# Design review: a minibinder against a Janibacter DUF402 protein

The target was a DUF402 domain-containing protein from Janibacter, and the binder was a 65-residue minibinder.

Target sequence: MSPAWSRWRRARAVPVPEGVELARGERVLATAATTGDEVVVITTHRLVVPGGALAGGRPWHLVDRGRWDPETDELSVTWVDHGPAGQWTLTDAGAVPDLLRERVQATIVLVEEVSVDRQRRARVVLRKDLASGRMLAQTIVGRGCDPDDPDLVAATEVVADRLAEQIGLEG

Starting design: MLRYVFETEFGNDNYIIILKVYDKDGKLLAKERFEGKKGETVPLEIEVKDVDPKNVLVEMQIYKK

Co-folded model of the target and the binder:
């Protein structure tokens, strides 16, 4: 039985699935059952799939790519830190795919391209942690680049230096 | 202390993650390199001393070979 509604909630509440513990200020936005007897949970802060590798959830700013295939009903997620990829077949997707996209997009503050030449490129994405409001930079470097390449290191550090100054000014 | 755990699902591909922490003036405070291989879990950990965590920029650089 659900607890009594608070005075500040006027929309229909999305039930909190078993096994999900919400942080202060965190709300469940949508859920969808999978064919594997899991539930994909979209919260304001993170993606949660109770009972598996994502039981503790992962914040939206760690999502690299989310993909929804309406022909197969498959939702998939990859992570910028190369954590275990997720793939789920949803029995009734509802709002989940759209909200996943919206939550990921909400973390993107700016995108900056870096190019030493056509073969040595990187993309710097300034992401917002939606739980705390803190910023972090994610630099996705093109395939085959050497992390010790001095030209590439120099180019990416110029961007990072500029971003660090901007974050300091905004405080 | 910043800590990450990751796995890769690349076939024979390897990747490298560089964690960097900068202060508000753009000074590099810490840098650590991590290499991941298919199926390997590599904990990402970087220690930064004498700094308020609220006053740093964390950067994760991802290289795929």
């Amino acid at each position: 039985m659900s607890p009594a509604w608070s005075r500040w909630r006027r929309a229909r509440a999305v039930p909190v699935p078993e096994g999900v513990e919400l942080a202060r200020g965190e709300r469940v936005l949508a859920t969808a059952a999978t064919t594997g007897d899991e539930v994909v949970v979209i919260t304001t802060h993170r993606l949660v799939v109770p009972g598996g590798a994502l039981a503790g959830g992962r914040p939206w700013h760690l999502v690299d790519r989310g993909r929804w295939d309406p022909e197969t009903d498959e939702l998939s997620v990859t992570w910028v830190d190369h954590g275990p990829a997720g793939q789920w077949t949803l029995t009734d997707a509802g709002a989940v795919p759209d909200l996943l996209r919206e939550r990921v997009q909400a973390t993107i503050v700016l995108v900056e391209e870096v190019s030493v030449d056509r073969q040595r490129r990187a993309r710097v994405v300034l992401r917002k942690d939606l739980a705390s409001g803190r910023m972090l930079a994610q630099t996705i470097v093109g395939r085959g680049c050497d992390p010790d390449d001095p030209d590439l290191v120099a180019a990416t550090e110029v961007v990072a230096d500029r971003l660090a100054e901007q974050i300091g000014l905004e405080g | 202390m910043l800590r990450y755990v990751f796995e890769t699902e690349f076939g024979n591909d390897n990747y490298i993650i560089i964690l960097k922490v900068y202060d508000k003036d753009g000074k590099l405070l810490a840098k650590e390199r991590f290499e991941g291989k298919k199926g390997e879990t590599v904990p990402l950990e970087i220690e930064v001393k004498d700094v308020d965590p609220k006053n740093v920029l964390v950067e994760m650089q991802i290289y795929k070979k």

All structures and effects on binding were computed from predicted models of the interface, and none was measured.

The starting design laid its fifth strand alongside a target strand, with binder Val58, Met60 and Ile62 making backbone hydrogen bonds to target Ala137, Thr139 and Val141. Near one end of this pairing, binder Leu57 rested against target Leu136 and the helical residues Leu163, Ala164 and Ile167. Near the other, binder Tyr63 met the target loop around Pro147. The binder's first and second strands reached another target loop at Asp81 and His82.

## The paired strand and its flanks

The first mutant carried Gln61Ser, shortening a fifth-strand residue that packed against target Thr139 and hydrogen-bonded to Thr156. As I read the prediction, this was a large loss for binding, and the starting design remained the running best. No reliable bound arrangement emerged. Serine was probably too short to cover Thr139 or reach the helix beside it.

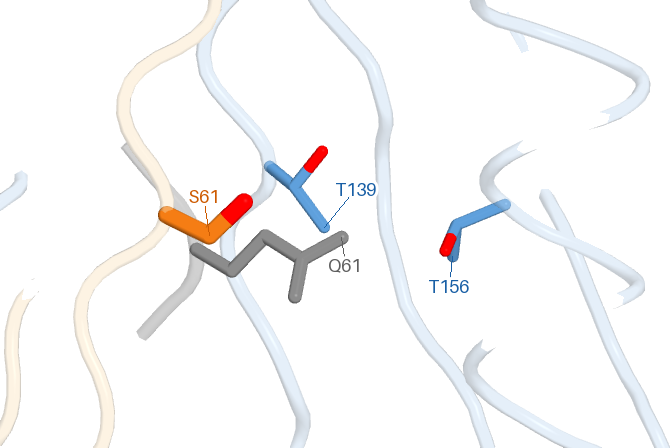
Gln61Ser beside target Thr139 and Thr156, with the old side chain in gray, the new one in orange and target residues in blue. Each close-up shows one of several predicted models, with close polar atoms joined by dashes; the description keeps to bonds found in a majority of the models.

Tyr63Phe removed the hydroxyl from a ring lying against target Val141, Cys145, Asp146 and Pro147. Predicted binding improved, and this mutant became the running best. Phenylalanine kept those contacts apart from Asp146. Elsewhere, binder Glu7 and Glu9 gained backbone hydrogen bonds to target Gly83 and His82 respectively, and Glu7 also met target Pro84. The largely nonpolar patch may have suited a ring with no hydroxyl to strip of water.

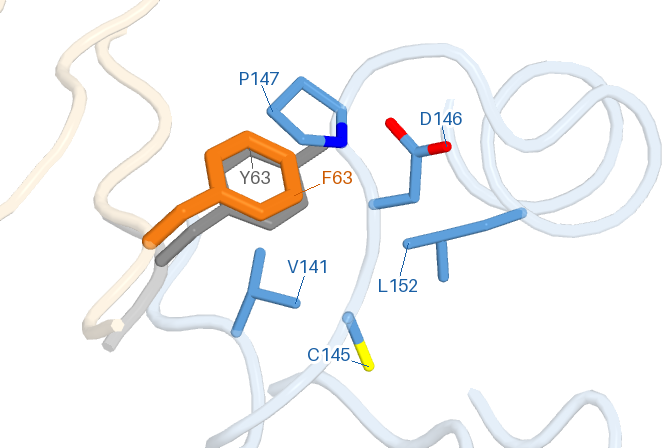
Tyr63Phe among target Val141, Cys145, Asp146, Pro147 and Leu152.

Thr8His enlarged a first-strand residue that only grazed target His82. Against the running best, the computed outcome was strongly negative for binding. The binder could no longer be placed with confidence. The imidazole may have crowded the target loop, or the strand may have missed threonine, whose branching favors an extended backbone.

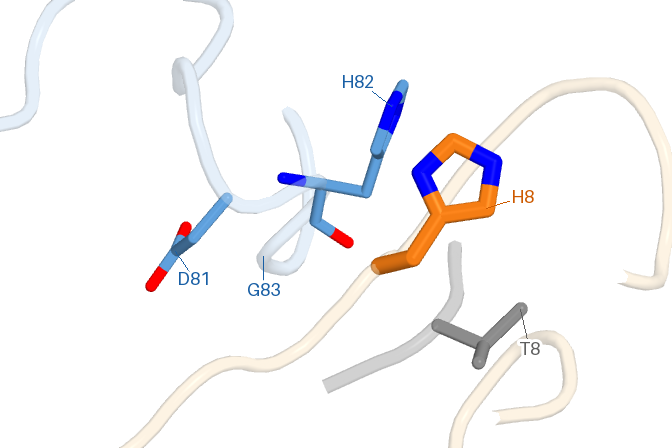
Thr8His laid onto the earlier design's pose, near target Asp81, His82 and Gly83.

Tyr15Phe took the hydroxyl off a second-strand residue that leaned on target His82. Relative to the running best, it greatly weakened the predicted association, leaving no trustworthy model of the complex. A polar group may have been needed beside His82, although the tyrosine had shown no hydrogen bond to the target that would confirm this.

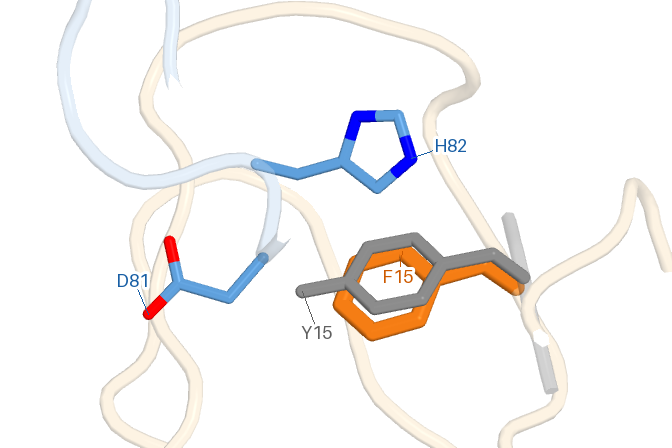
Tyr15Phe overlaid on the earlier pose, with target Asp81 and His82.

Tyr22Asp replaced a second-strand ring that covered target Ala160. Carrying it, the binder was predicted to be far weaker than the running best, and its placement became uncertain. Aspartate probably gave up the nonpolar cover over the helix while bringing a negative charge near target Glu157.

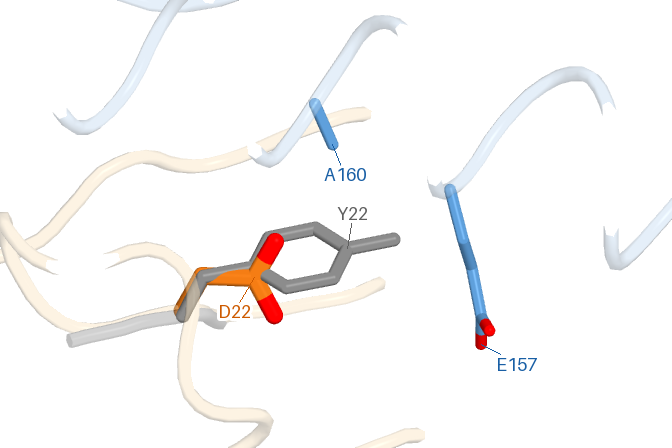
Tyr22Asp overlaid on the earlier pose, with target Glu157 and Ala160.

## Side chains along the fifth strand

Phe63Pro exchanged the ring resting on target Val141, Cys145 and Pro147 for a residue that constrains the backbone. I read the computed result as a large loss for binding. No dependable complex was obtained. Proline lacks both an aromatic surface and a backbone NH, so it may have disturbed the strand as well as the packing.

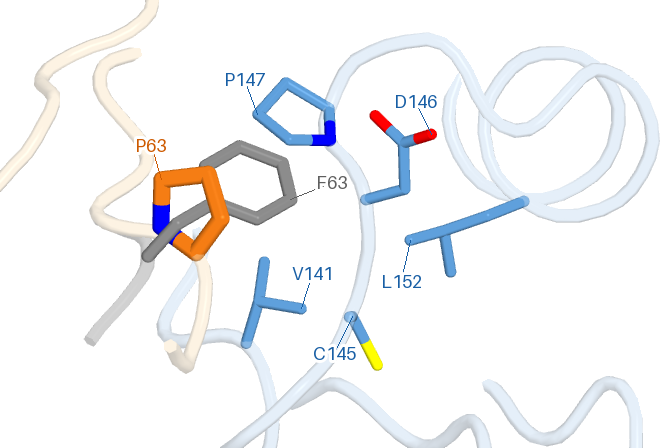
Phe63Pro laid onto the earlier pose, near target Val141, Cys145 and Pro147.

Glu59Arg reversed the charge of a residue that contacted target Ala137 and Thr139 and hydrogen-bonded to the latter. Modelled binding deteriorated sharply, and the binder had no well-defined position. Arginine's side chain donates hydrogen bonds where glutamate's accepts them, so it probably could not reproduce the interaction with Thr139, and its length may have added strain.

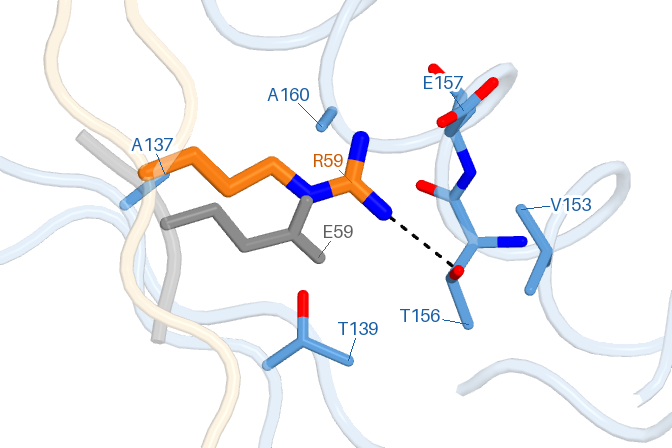
Glu59Arg with target Ala137, Thr139, Thr156 and Glu157.

Phe63Met offered a flexible nonpolar chain in place of the ring on target Val141, Cys145 and Pro147. The computed comparison with the running best came out heavily negative for binding. With no credible pose to inspect, the likeliest inference was that this patch needed a rigid, flat shape as well as hydrophobicity.

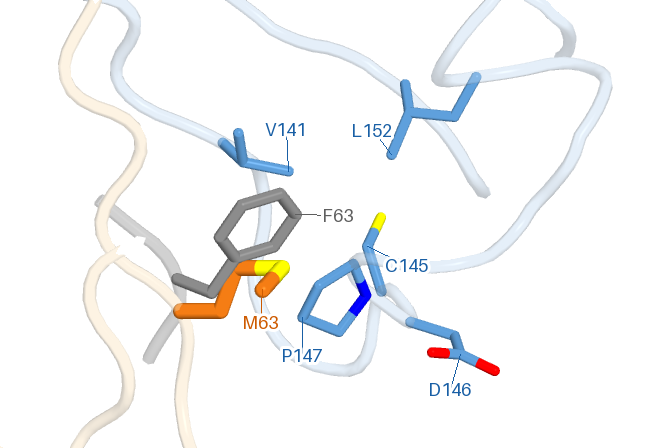
Phe63Met superimposed on the earlier pose, near target Val141, Cys145 and Pro147.

Phe63His substituted a smaller, polar ring for the phenyl group on the same target patch. Relative to the running best, it severely weakened the modelled association, and the binding mode was unresolved. Together, the substitutions at binder position 63 suggested a preference for a six-membered aromatic ring with little polarity.

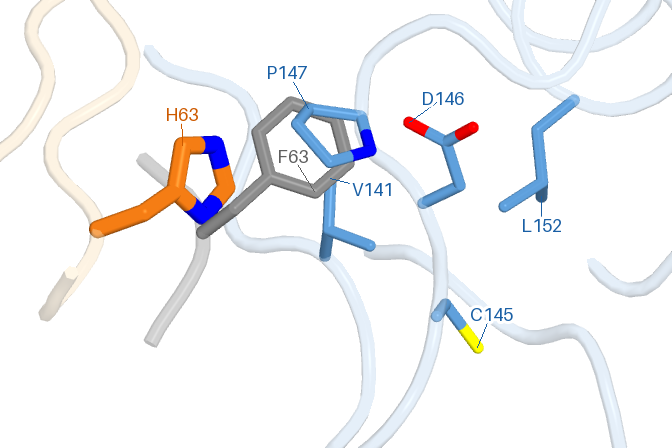
Phe63His among target Val141, Cys145, Asp146, Pro147 and Leu152.

Leu57Phe enlarged a side chain that, in the running best, nestled against target Ala160, Leu163, Ala164 and Ile167. With this substitution, the binder was expected to be weaker than the running best. The ring kept those neighbors and added target Leu126, Leu136 and Ala137. However, binder Glu9 lost its backbone bond to target His82, and binder Glu59 lost its packing against target Thr139. The extra bulk may have gained local contact at the expense of the overall fit.

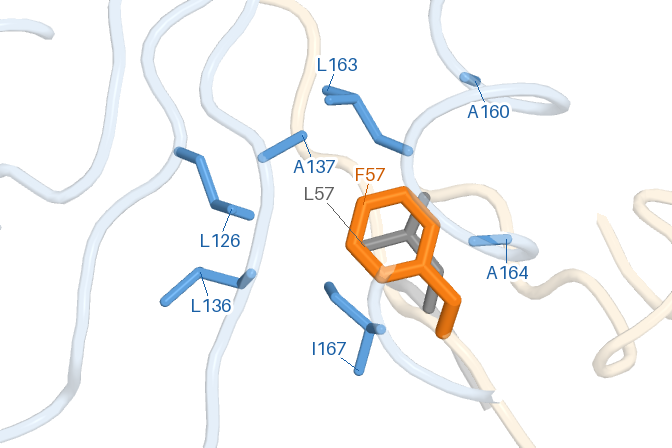
Leu57Phe among target Leu126, Leu136, Ala160, Leu163 and Ile167.

## The first strand and the target loops facing it

Tyr4Asn shrank a residue that only brushed target Leu136. To my eye, the prediction made this a non-event for binding, and it was not carried forward. Asparagine had no lasting target contact, yet the binder shifted. Binder Gly39 gained a backbone bond to target His82, while binder Phe6 left target Asp81 and binder Glu7 left target Gly83 and Pro84. This flank seemed able to sit in more than one way.

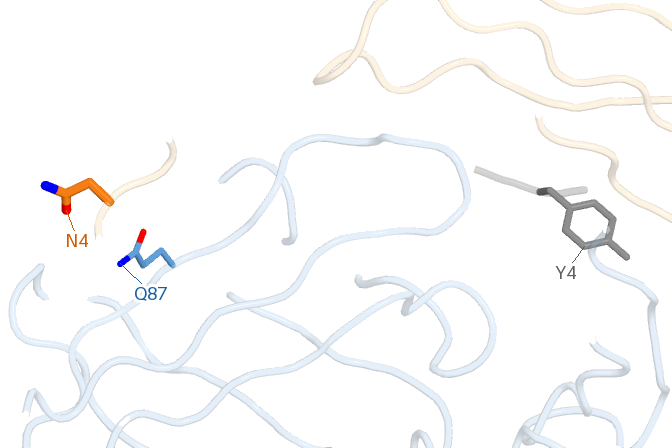
Tyr4Asn near target Gln87, with the old binder laid onto the new pose.

Glu9Arg reversed the charge of a residue that lay against target His82 and shared a backbone hydrogen bond with it. Predicted binding deteriorated greatly, with no convincing docked arrangement. Arginine could in principle have made the same backbone bond, so the contacts did not explain the result, though charge or bulk may have contributed.

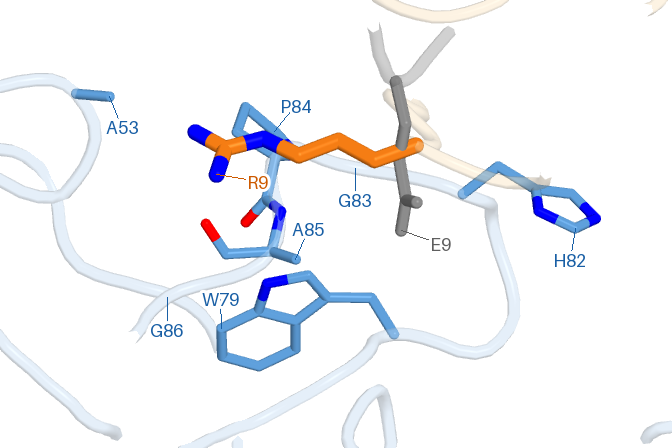
Glu9Arg laid onto the earlier pose, near target Trp79, His82, Gly83 and Pro84.

Phe6Glu put a carboxylate in place of a ring that touched target Asp81. Computed against the running best, the outcome was positive for binding, and the substitution joined Tyr63Phe in a new running best. The glutamate hydrogen-bonded to target His61 and packed against target Leu62. Binder Glu7 gained a backbone hydrogen bond to target Arg58, and binder Thr8 both touched and hydrogen-bonded to target Asp81. In exchange, the Glu7 and Glu9 contacts that had arrived with Tyr63Phe were lost. The strand appeared to have found a better polar match, with a hydroxyl now serving the target aspartate.

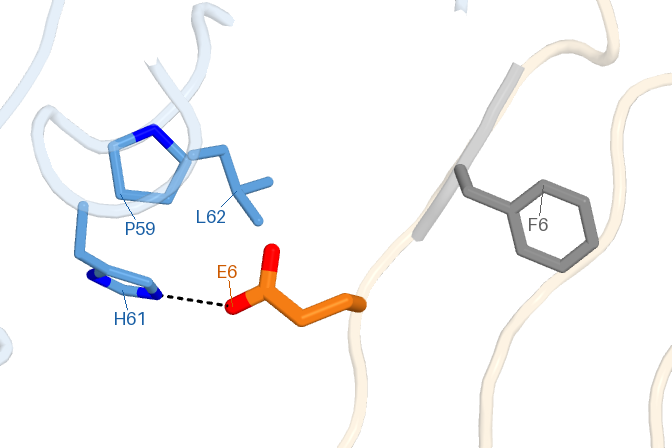
Phe6Glu near target Pro59, His61 and Leu62, with the old binder laid onto the new pose.

Glu6His then altered the residue that engaged target His61 and Leu62. Relative to the running best, it did not appreciably alter the predicted association, so glutamate stayed. Histidine still met target Leu62 and hydrogen-bonded to target Asp81 instead of His61, while binder Glu7 lost its bond to target Arg58. A negative charge was apparently not essential here.

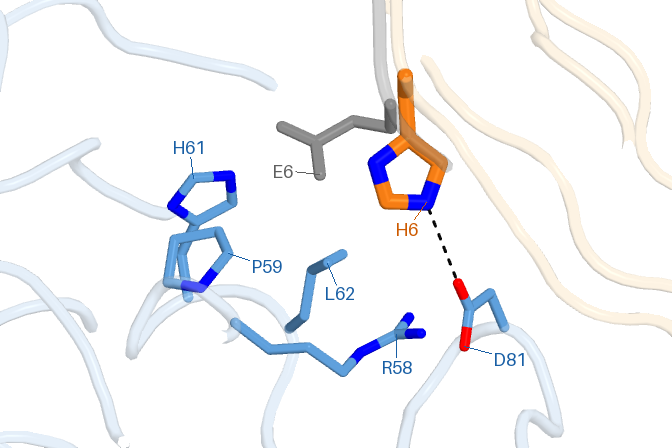
Glu6His with target Arg58, His61, Leu62 and Asp81.

## Polar contacts across the sheet and at the C-terminus

Glu59Tyr introduced a ring where glutamate had touched target Ala137 and hydrogen-bonded to Thr139. Carrying it, the binder was modelled as much weaker than the running best. Tyrosine packed against target Ala137, Thr139 and Ala160 without that hydrogen bond. Binder Lys20 and Tyr22 gained polar contacts with target Glu157, but binder Glu9, Ile17 and Lys64 lost contacts with target Pro84, Asp81 and Gly144 respectively. As with arginine, a larger side chain that failed to replace the bond to Thr139 seemed the likely cause.

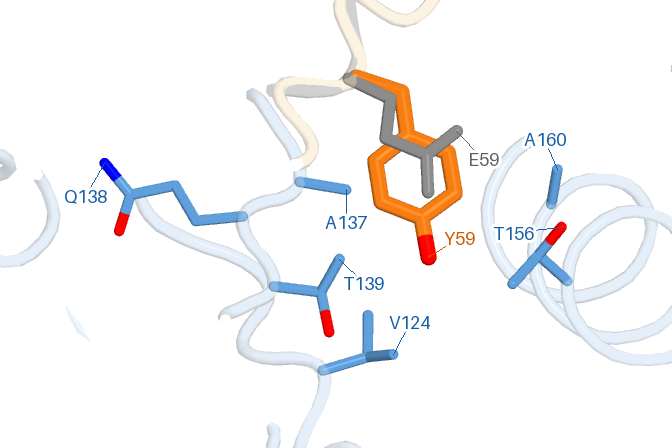
Glu59Tyr with target Ala137, Thr139, Thr156 and Ala160.

Glu6Lys reversed the charge of the side chain contacting target His61 and Leu62. In my reading, this was a large predicted loss for binding. The complex could not be modelled reliably. Since glutamate and the mostly neutral histidine were both accommodated, repulsion from nearby target Arg58 was a plausible explanation.

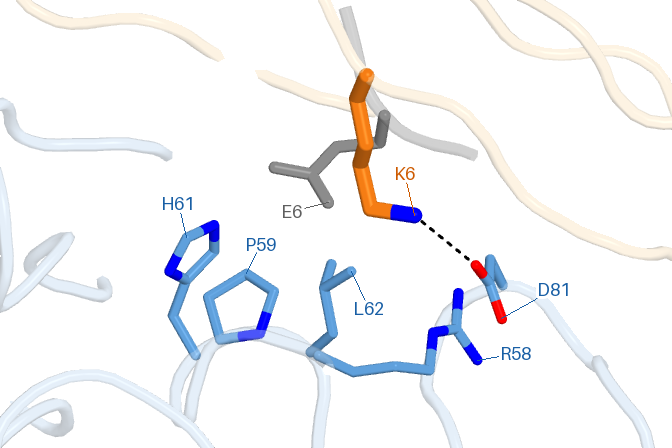
Glu6Lys with target Arg58, His61, Leu62 and Asp81.

Lys65His changed the binder's C-terminal residue, which by then made only glancing contact with target Arg143. Computed binding remained comparable, and lysine was retained. Histidine lay against target Gly144 and hydrogen-bonded to the backbone of Cys145, while binder Ile62 gained contact with target His82. Contacts made by a mobile chain end may have been worth little.

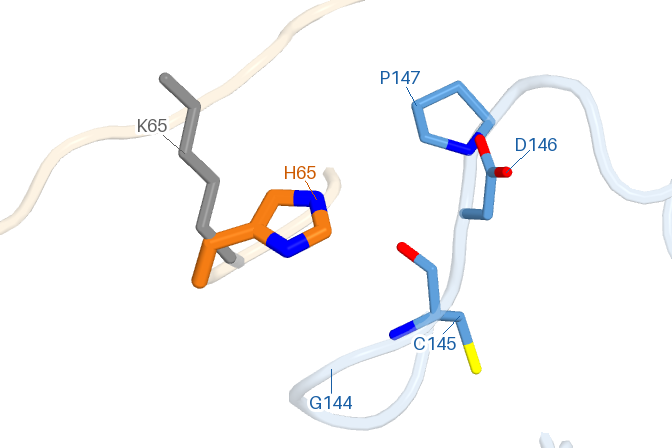
Lys65His beside target Gly144, Cys145, Asp146 and Pro147.

Tyr15Thr replaced the ring leaning on target His82 with a short, branched side chain. The computed outcome against the running best was strongly positive for binding, and the substitution was kept. Threonine both packed against His82 and hydrogen-bonded to it. Binder Ile62 and Lys64 also closed onto that histidine, although binder Thr8 lost its packing against target Asp81. Set beside Tyr15Phe, this suggested that a hydroxyl mattered here and was better placed on a compact side chain.

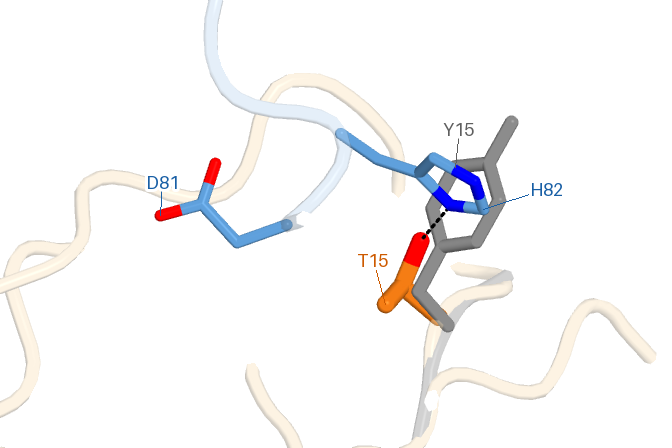
Tyr15Thr beside target Asp81 and His82.

## The interface as a whole

The best design of the series combined Phe6Glu, Tyr15Thr and Tyr63Phe. Its interface was modelled with confidence, and its predicted binding ranked far above that of the starting design.

Final design: MLRYVEETEFGNDNTIIILKVYDKDGKLLAKERFEGKKGETVPLEIEVKDVDPKNVLVEMQIFKK

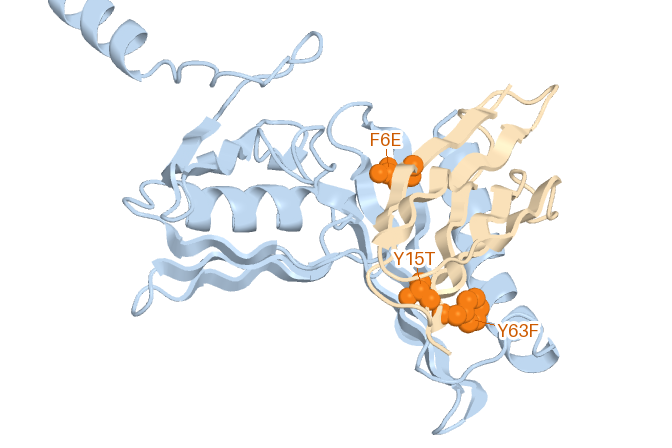
The whole final complex, with the target in pale blue, the binder in pale orange and the side chains that differ from the start as orange spheres.

The predictions favored a binder strand paired with target Ala137 through Val141 and carrying closely fitted side chains. Binder position 57 did best with leucine against the target helix, 59 with glutamate bonded to target Thr139, and 61 with glutamine lying over that threonine. Position 63 favored phenylalanine on target Val141, Cys145 and Pro147, and neighboring support came from binder Tyr22 over target Ala160.

Around target Asp81 and His82, the models favored small hydrogen-bonding side chains, namely threonine at binder positions 8 and 15, with glutamate retained at 9. Binder position 6 accepted glutamate or histidine against target Leu62, a contact that persisted in the final model when the bond to target His61 did not. Binder positions 4 and 65 each tolerated the one substitution tried.

The predictions argued against lysine at binder position 6, arginine at 9, histidine at 8, phenylalanine at 15 and the bulkier residues tried at 57 and 59. They also disfavored shortening 22 to aspartate or 61 to serine, and giving up the six-membered ring at 63.